# Side-chain replacements in a minibinder against a bacterial ketosteroid isomerase-like protein

The target is a bacterial ketosteroid isomerase-like protein.

Target sequence: MKTAKELLQAYIDGTAKESAALFADNGALELPYLADLGVDPRYEGPKTIESFLTFLHEKMYPGFKFVDVKIYIDTPDQAFGEYTIHQKSGISGRDVHQRFFGHCVVANGKIVLLREALNVLAAADGMFPNGIADVTDKKK

Starting binder sequence: SEEERIRAILGTLARKIAKLIFDHYMAKNDLKRLKEELAAASGGERKRLKAAIKEQKKIVAALKKALKAVQKRFRENNAKL

A model of the two together, with the target as the first chain:
Amino acid sequence: MKTAKELLQAYIDGTAKESAALFADNGALELPYLADLGVDPRYEGPKTIESFLTFLHEKMYPGFKFVDVKIYIDTPDQAFGEYTIHQKSGISGRDVHQRFFGHCVVANGKIVLLREALNVLAAADGMFPNGIADVTDKKK
Amino acid sequence: SEEERIRAILGTLARKIAKLIFDHYMAKNDLKRLKEELAAASGGERKRLKAAIKEQKKIVAALKKALKAVQKRFRENNAKL
Repeated sequence: MKTAKELLQAYIDGTAKESAALFADNGALELPYLADLGVDPRYEGPKTIESFLTFLHEKMYPGFKFVDVKIYIDTPDQAFGEYTIHQKSGISGRDVHQRFFGHCVVANGKIVLLREALNVLAAADGMFPNGIADVTDKKK
Repeated sequence: SEEERIRAILGTLARKIAKLIFDHYMAKNDLKRLKEELAAASGGERKRLKAAIKEQKKIVAALKKALKAVQKRFRENNAKL
């Protein structure tokens, strides 16, 4: 049965389909700070996760590949690490350097939760027409 | 200030554009999946899938139209800066 470190590494190395298949049927991929950009922060189940990852790999960041991988925490059921992309956005045309920190929780050889923090300013440069200039405080 | 007001509008529109880009892409992927299912189907399942594809095409077109409309509003407001 794969460890949390092995599953996180496989997620990092996988295609959208391969990475999504690592999740339990009730597992979730969460990126809480995406909400600040108008994007849903939680994707449940392998099918929905595959759709999100396909968007990320094919539309948002063509040529998608994680680099500079470091895994800091490695227990039987939890891993934590960081991993980075350097891609030209297929949406905005800007070069994006995005660093992710991910907390991977596993059970029964499947990911039950991968929760990632990302850089909102880098994501805005990749998604918004004027990049960072379009980031505004939408909360009261 | 007028600039602050316009910037707030642009931020709201940018978030709508981001969601519509995602939703439109998701809808296109669903359409692709339905077409693949049709290619493998026979009998009455083909009739059901053809109807589903027709409806999914309407959804894709509606999302594209909505995206274009919000992008137009973004450009109009952006031009005021």

All structures and outcomes described here are computed predictions, and none has been tested experimentally.

## Trial 1: G11F/R15D

In the starting binder, Gly11 grazes target Asp134 and Thr136, while Arg15 rests against target Leu37 and Gly38. Under G11F/R15D, the interface is predicted to become much weaker, so the starting design remains the current lead. The variant cannot be placed reliably on the target. A ring at position 11 may be too bulky, or an acid at position 15 unsuitable, but no contacts are available to decide.

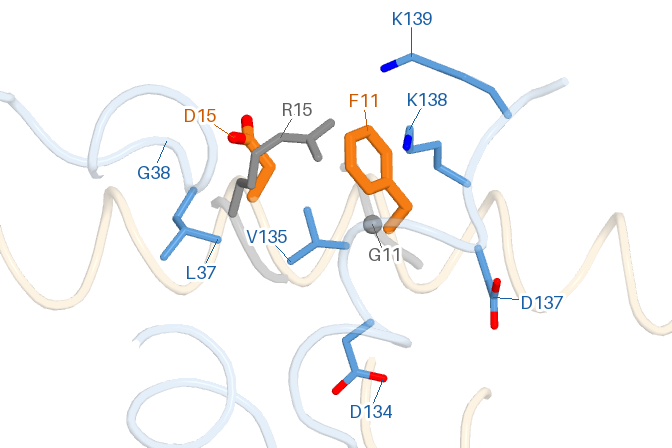
G11F/R15D, with old side chains in gray, new ones in orange and target residues, including Leu37, Gly38 and Asp134, in blue. The close-ups each come from a single predicted structure, whose polar contacts are dashed; the text follows the consensus of the predictions, so the two can differ.

## Trial 2: G11Q/K19G

This trial replaces binder Gly11, beside target Asp134, and binder Lys19, which forms a salt bridge with target Asp40. Predicted binding deteriorates sharply versus the current lead. Gln11 meets target Asp134, but the salt bridge disappears and binder Arg15 leaves target Leu37 and Gly38. Glutamine may disturb the fit of Arg15 one turn away, and glycine may loosen the helix.

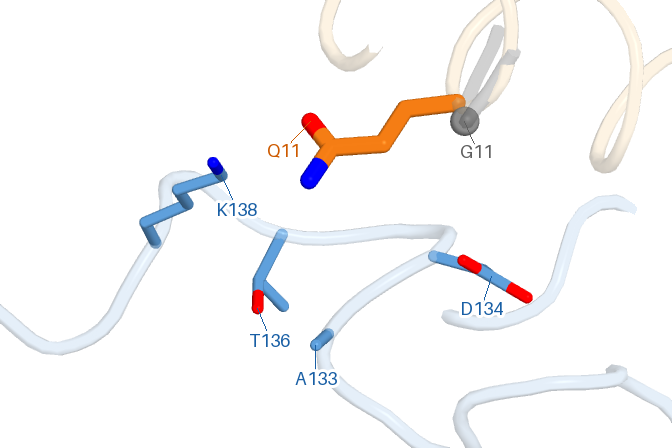
G11Q near target Ala133, Asp134, Thr136 and Lys138, with the old binder superimposed on the new pose.

## Trial 3: A18V/Y25Q

Binder Ala18 lightly touches target Leu37, Val39, Met127 and Phe128. Binder Tyr25 lies against target Thr54, Phe55 and Lys59 and hydrogen-bonds to Glu58. Modelled binding by the A18V/Y25Q variant falls far behind that of the current lead. Val18 settles against target Met127 and Phe128, but Gln25 keeps only target Phe55, and binder Arg15 loses target Gly38. These losses plausibly outweigh the added packing.

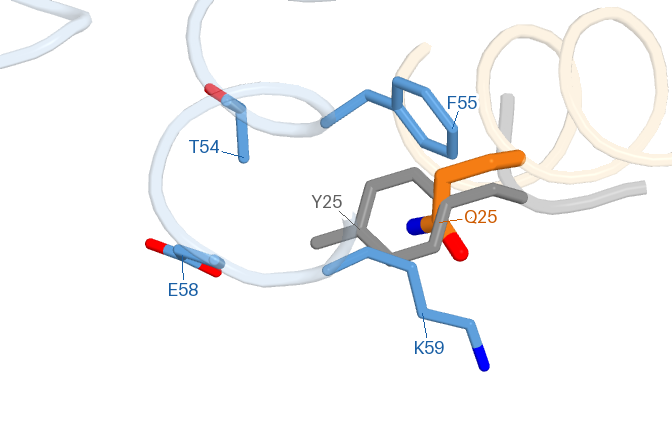
Y25Q beside target Thr54, Phe55, Glu58 and Lys59.

## Trial 4: I21F/F22V

Binder Ile21 contacts target Phe55 and Ile91, and binder Phe22 meets the rings of target Tyr43, Phe52 and Phe55. I21F/F22V is expected to leave the binder holding the target more tightly, and this variant becomes the current lead.

Phe21 adds target Lys59, while Val22 trades target Tyr43 for Val39 and keeps both phenylalanines. Elsewhere, binder Arg15 gains target Val135, although binder Tyr25 and Phe74 lose some packing. Valine may seat the helix better on this hydrophobic patch, but the trial does not separate the two replacements.

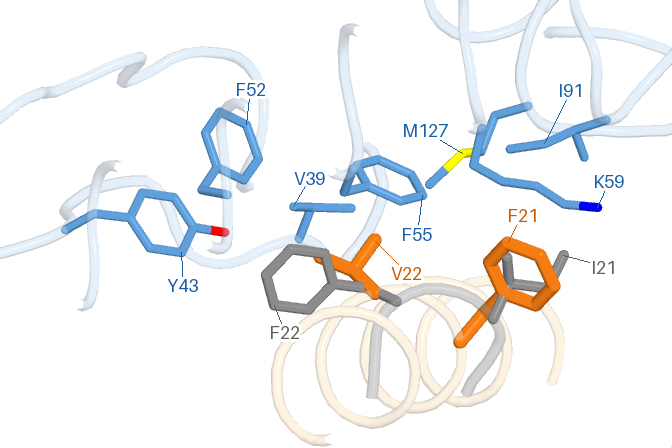
I21F/F22V among target Val39, Tyr43, Phe52, Phe55, Lys59 and Ile91.

## Trial 5: F21V/V22Y

Binder Phe21 now touches target Phe55, Lys59 and Ile91, and binder Val22 touches target Val39, Phe52 and Phe55. In comparison to the current lead, the binder carrying F21V/V22Y shows a large loss of predicted affinity. Val21 gives up target Lys59, and Tyr22 gives up target Val39. The binder shifts, and its Lys19 parts from target Asp40. The tyrosine hydroxyl may be hard to accommodate in a nonpolar site.

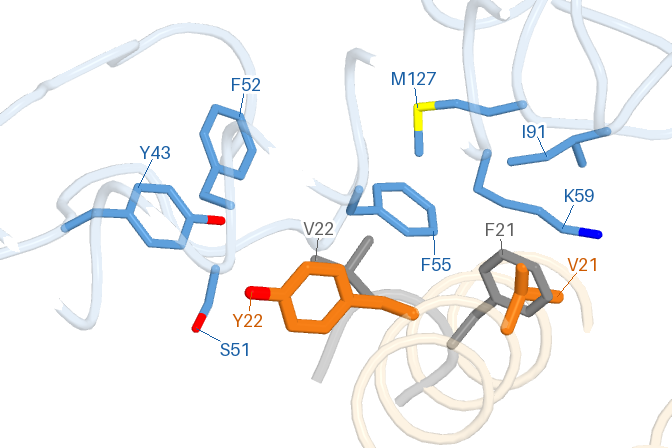
F21V/V22Y near target Tyr43, Phe52, Phe55, Lys59 and Ile91.

## Trial 6: F21I/N29V

Binder Phe21, against target Phe55, Lys59 and Ile91, returns to isoleucine. Valine replaces binder Asn29, which contacts target Ser51 and Thr54 and hydrogen-bonds to the Ser51 backbone. Under F21I/N29V, the computed interface becomes stronger, and the variant takes over as the current lead.

Ile21 retains only target Ile91, and Val29 covers target Ser51 and Thr54 without the hydrogen bond. Binder Tyr25 gains packing against target Thr54 and Glu58, and binder Arg33 gains a hydrogen bond to the backbone of target Lys47. A compact nonpolar residue at position 29 may let these neighbors settle closer, though Ile21 could also contribute.

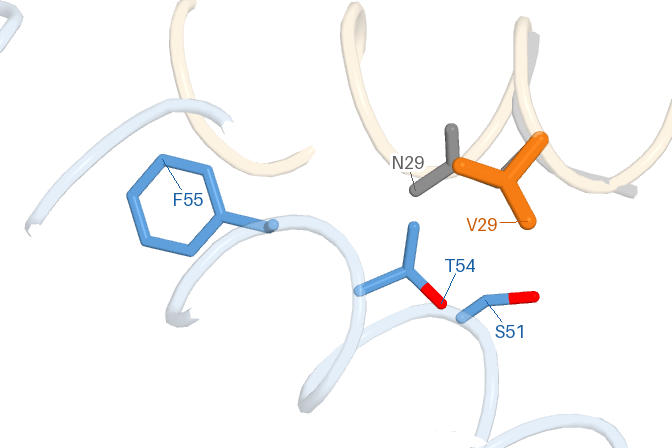
N29V beside target Ser51, Thr54 and Phe55.

## Trial 7: V22W/Y25G

Binder Val22 sits against target Val39, Phe52 and Phe55, while binder Tyr25 spans target Thr54, Phe55, Glu58 and Lys59. With V22W/Y25G, predicted binding holds roughly steady, and the current lead is retained.

Trp22 reaches further, adding target Leu56, Met60 and Met127. Gly25 only brushes target Phe55, and the salt bridges from binder Arg33 and Glu37 to target Glu50 and Lys47 are lost. Burial of the indole may offset these losses, which suggests that bulk alone is not the obstacle at position 22.

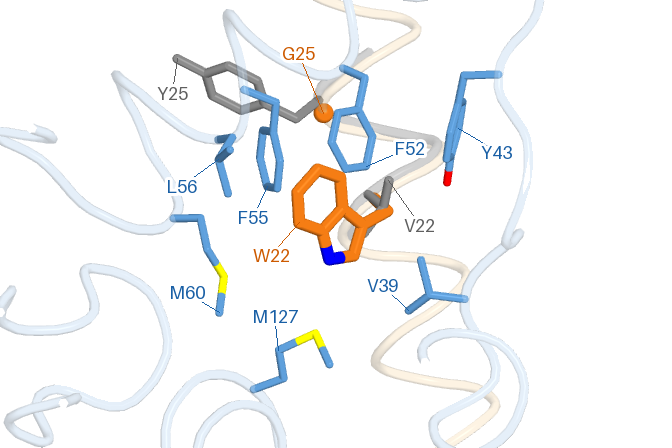
V22W/Y25G with target Val39, Phe52, Phe55, Leu56, Met60 and Met127.

## Trial 8: R73K/F74H

On the binder's second helix, Arg73 has no lasting contact with the target, and Phe74 leans on target Pro129 and Asp134. Modelled binding by the R73K/F74H variant resembles that of the current lead, which is kept. Lys73 remains unengaged, while His74 stays against target Pro129 and hydrogen-bonds to Asp134. A polar contact apparently substitutes for some packing here.

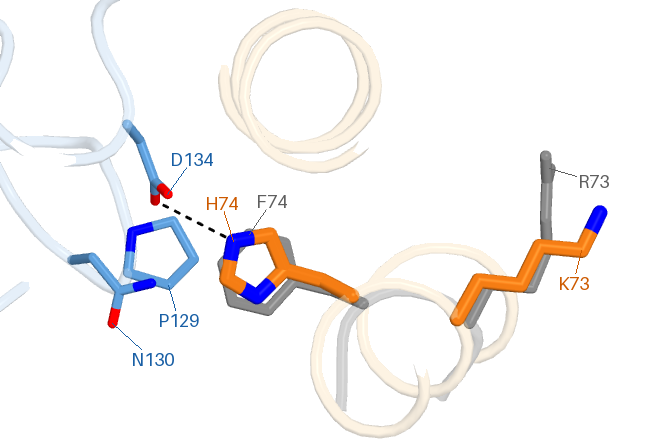
R73K/F74H near target Pro129, Asn130 and Asp134.

## Trial 9: L10F/Y25W

Binder Leu10 skims target Asn130 and Asp134, and binder Tyr25 hydrogen-bonds to target Glu58 while lying across Thr54, Phe55 and Lys59. L10F/Y25W is expected to leave the binder less tightly bound than the current lead. Phe10 contacts target Asp134, but Trp25 keeps only target Phe55 and Lys59. The larger ring seems unable to reproduce tyrosine's combination of packing and a well-placed hydroxyl.

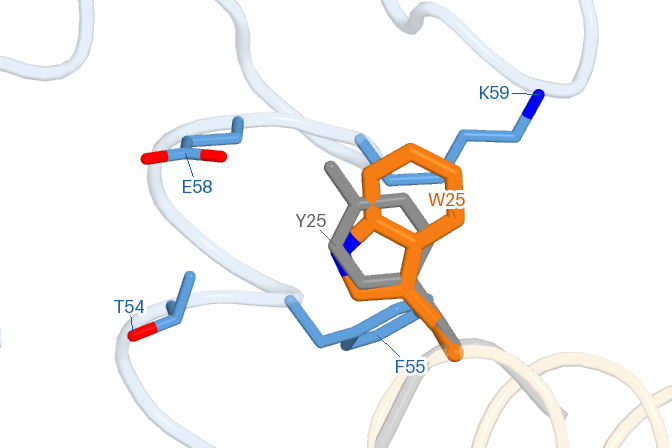
Y25W beside target Thr54, Phe55, Glu58 and Lys59.

## Trial 10: K19L/M26N

Binder Lys19 pairs with target Asp40, and binder Met26 nestles against target Tyr43, Ser51 and Phe52. In comparison to the current lead, the binder carrying K19L/M26N shows a steep drop in computed affinity. No dependable bound arrangement emerges, so any explanation rests on chemistry: leucine cannot form the salt bridge, and short, polar asparagine probably suits the aromatic patch poorly.

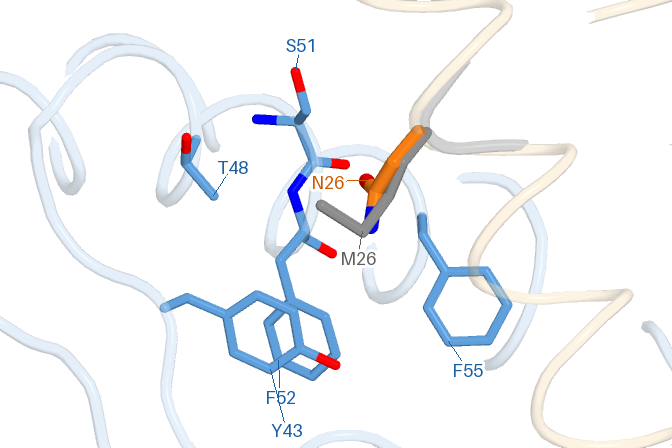
M26N near target Tyr43, Thr48, Ser51 and Phe52, with the variant superimposed on the earlier design's pose.

## Trial 11: V22Y/R33E

Binder Val22 contacts target Val39, Phe52 and Phe55. Binder Arg33 forms a salt bridge with target Glu50 and hydrogen-bonds to target Ser51 and the Lys47 backbone. Under V22Y/R33E, the interface is predicted to become far weaker than in the current lead.

Glu33 exchanges that network for a salt bridge with target Lys47. Tyr22 again misses target Val39, and binder Ala18 and Lys19 lose target Phe128 and Asp40, respectively. The resemblance to trial 5 points to tyrosine, although the charge reversal may add to the cost.

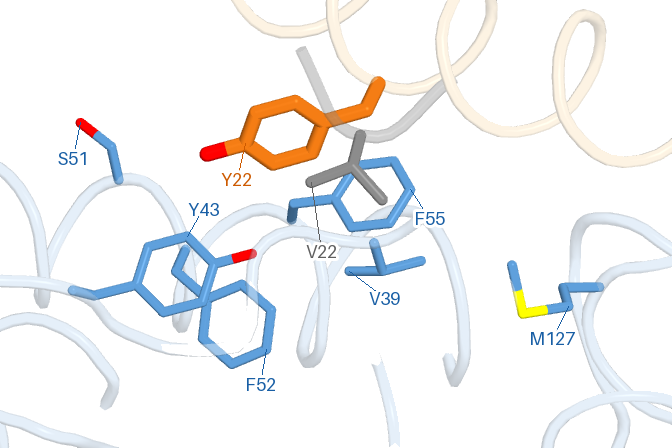
V22Y among target Val39, Tyr43, Phe52, Phe55 and Met127.

## Trial 12: A18V/K19A

Binder Ala18 rests on target Met127 and Phe128, and binder Lys19 bridges to target Asp40. With A18V/K19A, predicted binding stays about level with the current lead, which is retained. Val18 keeps the same partners, and Ala19 just reaches target Gly38. Either the salt bridge contributes little, or valine compensates for its loss.

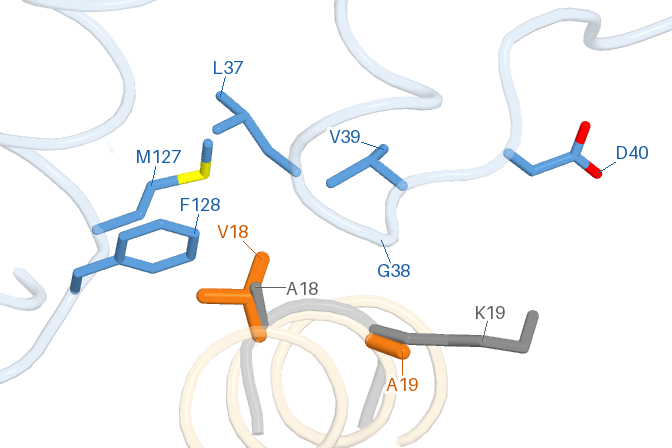
A18V/K19A near target Gly38, Asp40, Met127 and Phe128.

## Trial 13: R15W/V22F

Binder Arg15 lies along target Leu37, Gly38 and Phe128, near the like charge of target Lys138. Binder Val22 contacts target Val39, Phe52 and Phe55. Modelled binding by the R15W/V22F variant trails that of the current lead by a wide margin. Its placement is too uncertain to assign contacts. Because the starting design docks with Phe22, the rigid Trp15 is the likelier disruption.

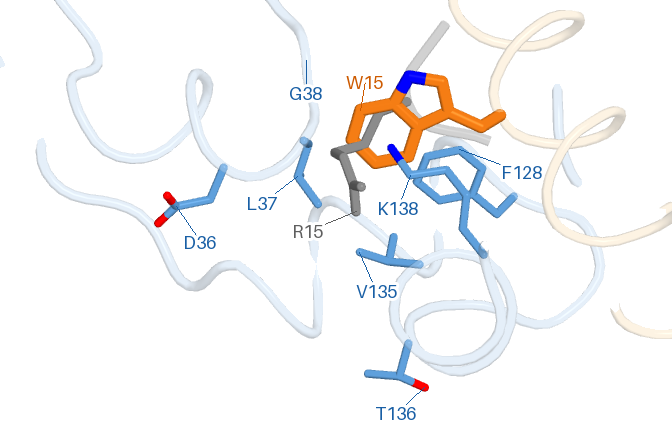
R15W with target Leu37, Gly38, Phe128, Val135 and Lys138.

## Trial 14: M26G/E37S

Binder Met26 contacts target Tyr43, Ser51 and Phe52, and binder Glu37 forms a salt bridge with target Lys47. M26G/E37S is expected to leave the binder holding less tightly than the current lead. Gly26 scarcely reaches target Ser51, Ser37 finds no stable partner, and binder Arg33 loses its packing against target Lys47. Lost hydrophobic contact and lost charge pairing may both matter.

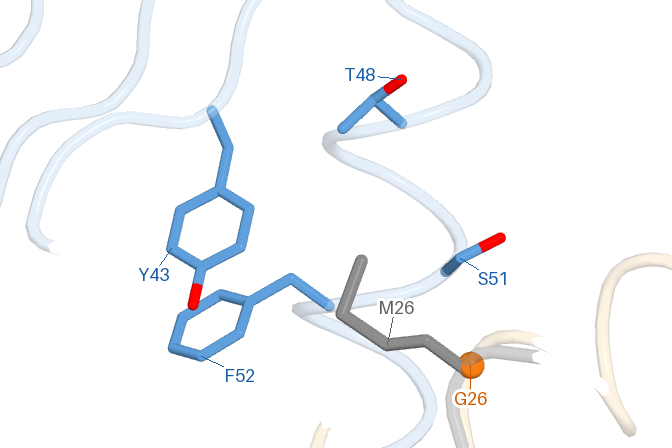
M26G beside target Tyr43, Thr48, Ser51 and Phe52.

## Trial 15: R15F/M26S

This trial replaces binder Arg15, on target Leu37, Gly38 and Phe128, and binder Met26, on target Tyr43, Ser51 and Phe52. In comparison to the current lead, the binder carrying R15F/M26S shows a large loss of predicted affinity. Phe15 adds target Asp36, Val135 and Lys138 but leaves Phe128, and Ser26 keeps only target Ser51. The new contacts evidently fail to compensate, perhaps because the target's aromatic residues matter more.

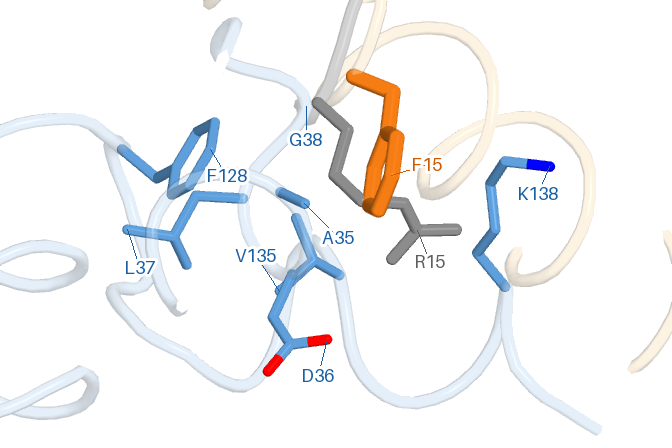
R15F near target Asp36, Leu37, Gly38, Phe128, Val135 and Lys138.

## Trial 16: A14L/R15H

Binder Ala14 touches target Phe128 and Asp134, and binder Arg15 touches target Leu37, Gly38 and Phe128. Under A14L/R15H, the computed interface becomes weaker than in the current lead. Leu14 gains no new partner. His15 contacts target Leu37, Gly38 and Val135 and hydrogen-bonds to the Asp36 backbone, but loses Phe128. Histidine may lack the necessary reach, or leucine may crowd the site.

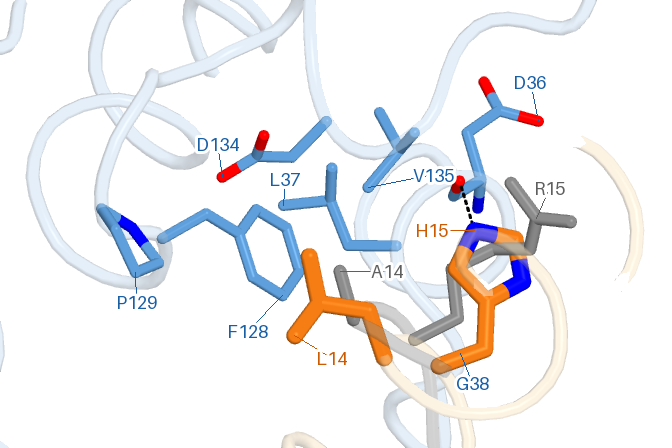
A14L/R15H with target Asp36, Leu37, Gly38, Phe128, Asp134 and Val135.

## Final design and target preferences

The best design is that of trial 6. It differs from the start by F22V/N29V and is predicted to bind far better.

Final binder sequence: SEEERIRAILGTLARKIAKLIVDHYMAKVDLKRLKEELAAASGGERKRLKAAIKEQKKIVAALKKALKAVQKRFRENNAKL

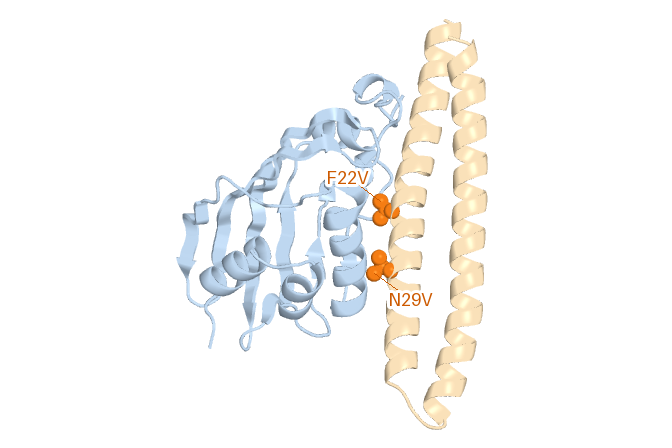
The whole final complex, with the target in pale blue, the binder in pale orange and the F22V/N29V side chains as orange spheres.

The predictions favor an interface carried by the binder's first helix, although paired replacements make each positional preference an inference. At its center, they favor nonpolar side chains: Val22 against target Val39, Phe52 and Phe55, the long Met26 against target Tyr43 and Phe52, and the compact Val29 over target Ser51 and Thr54. Binder Tyr25 adds a ring and a hydrogen bond to target Glu58. At one end, small binder residues at 14 and 18 and the flexible Arg15 cover target Phe128. At the other, binder Arg33 and Glu37 complement target Glu50 and Lys47.

V22W/Y25G, A18V/K19A and R73K/F74H are tolerated without predicted gain. The predictions disfavor variants that enlarge binder Gly11, put an acid or ring at 15, introduce tyrosine at 22, place glutamine or tryptophan at 25, shorten Met26 or reverse the charge at 33.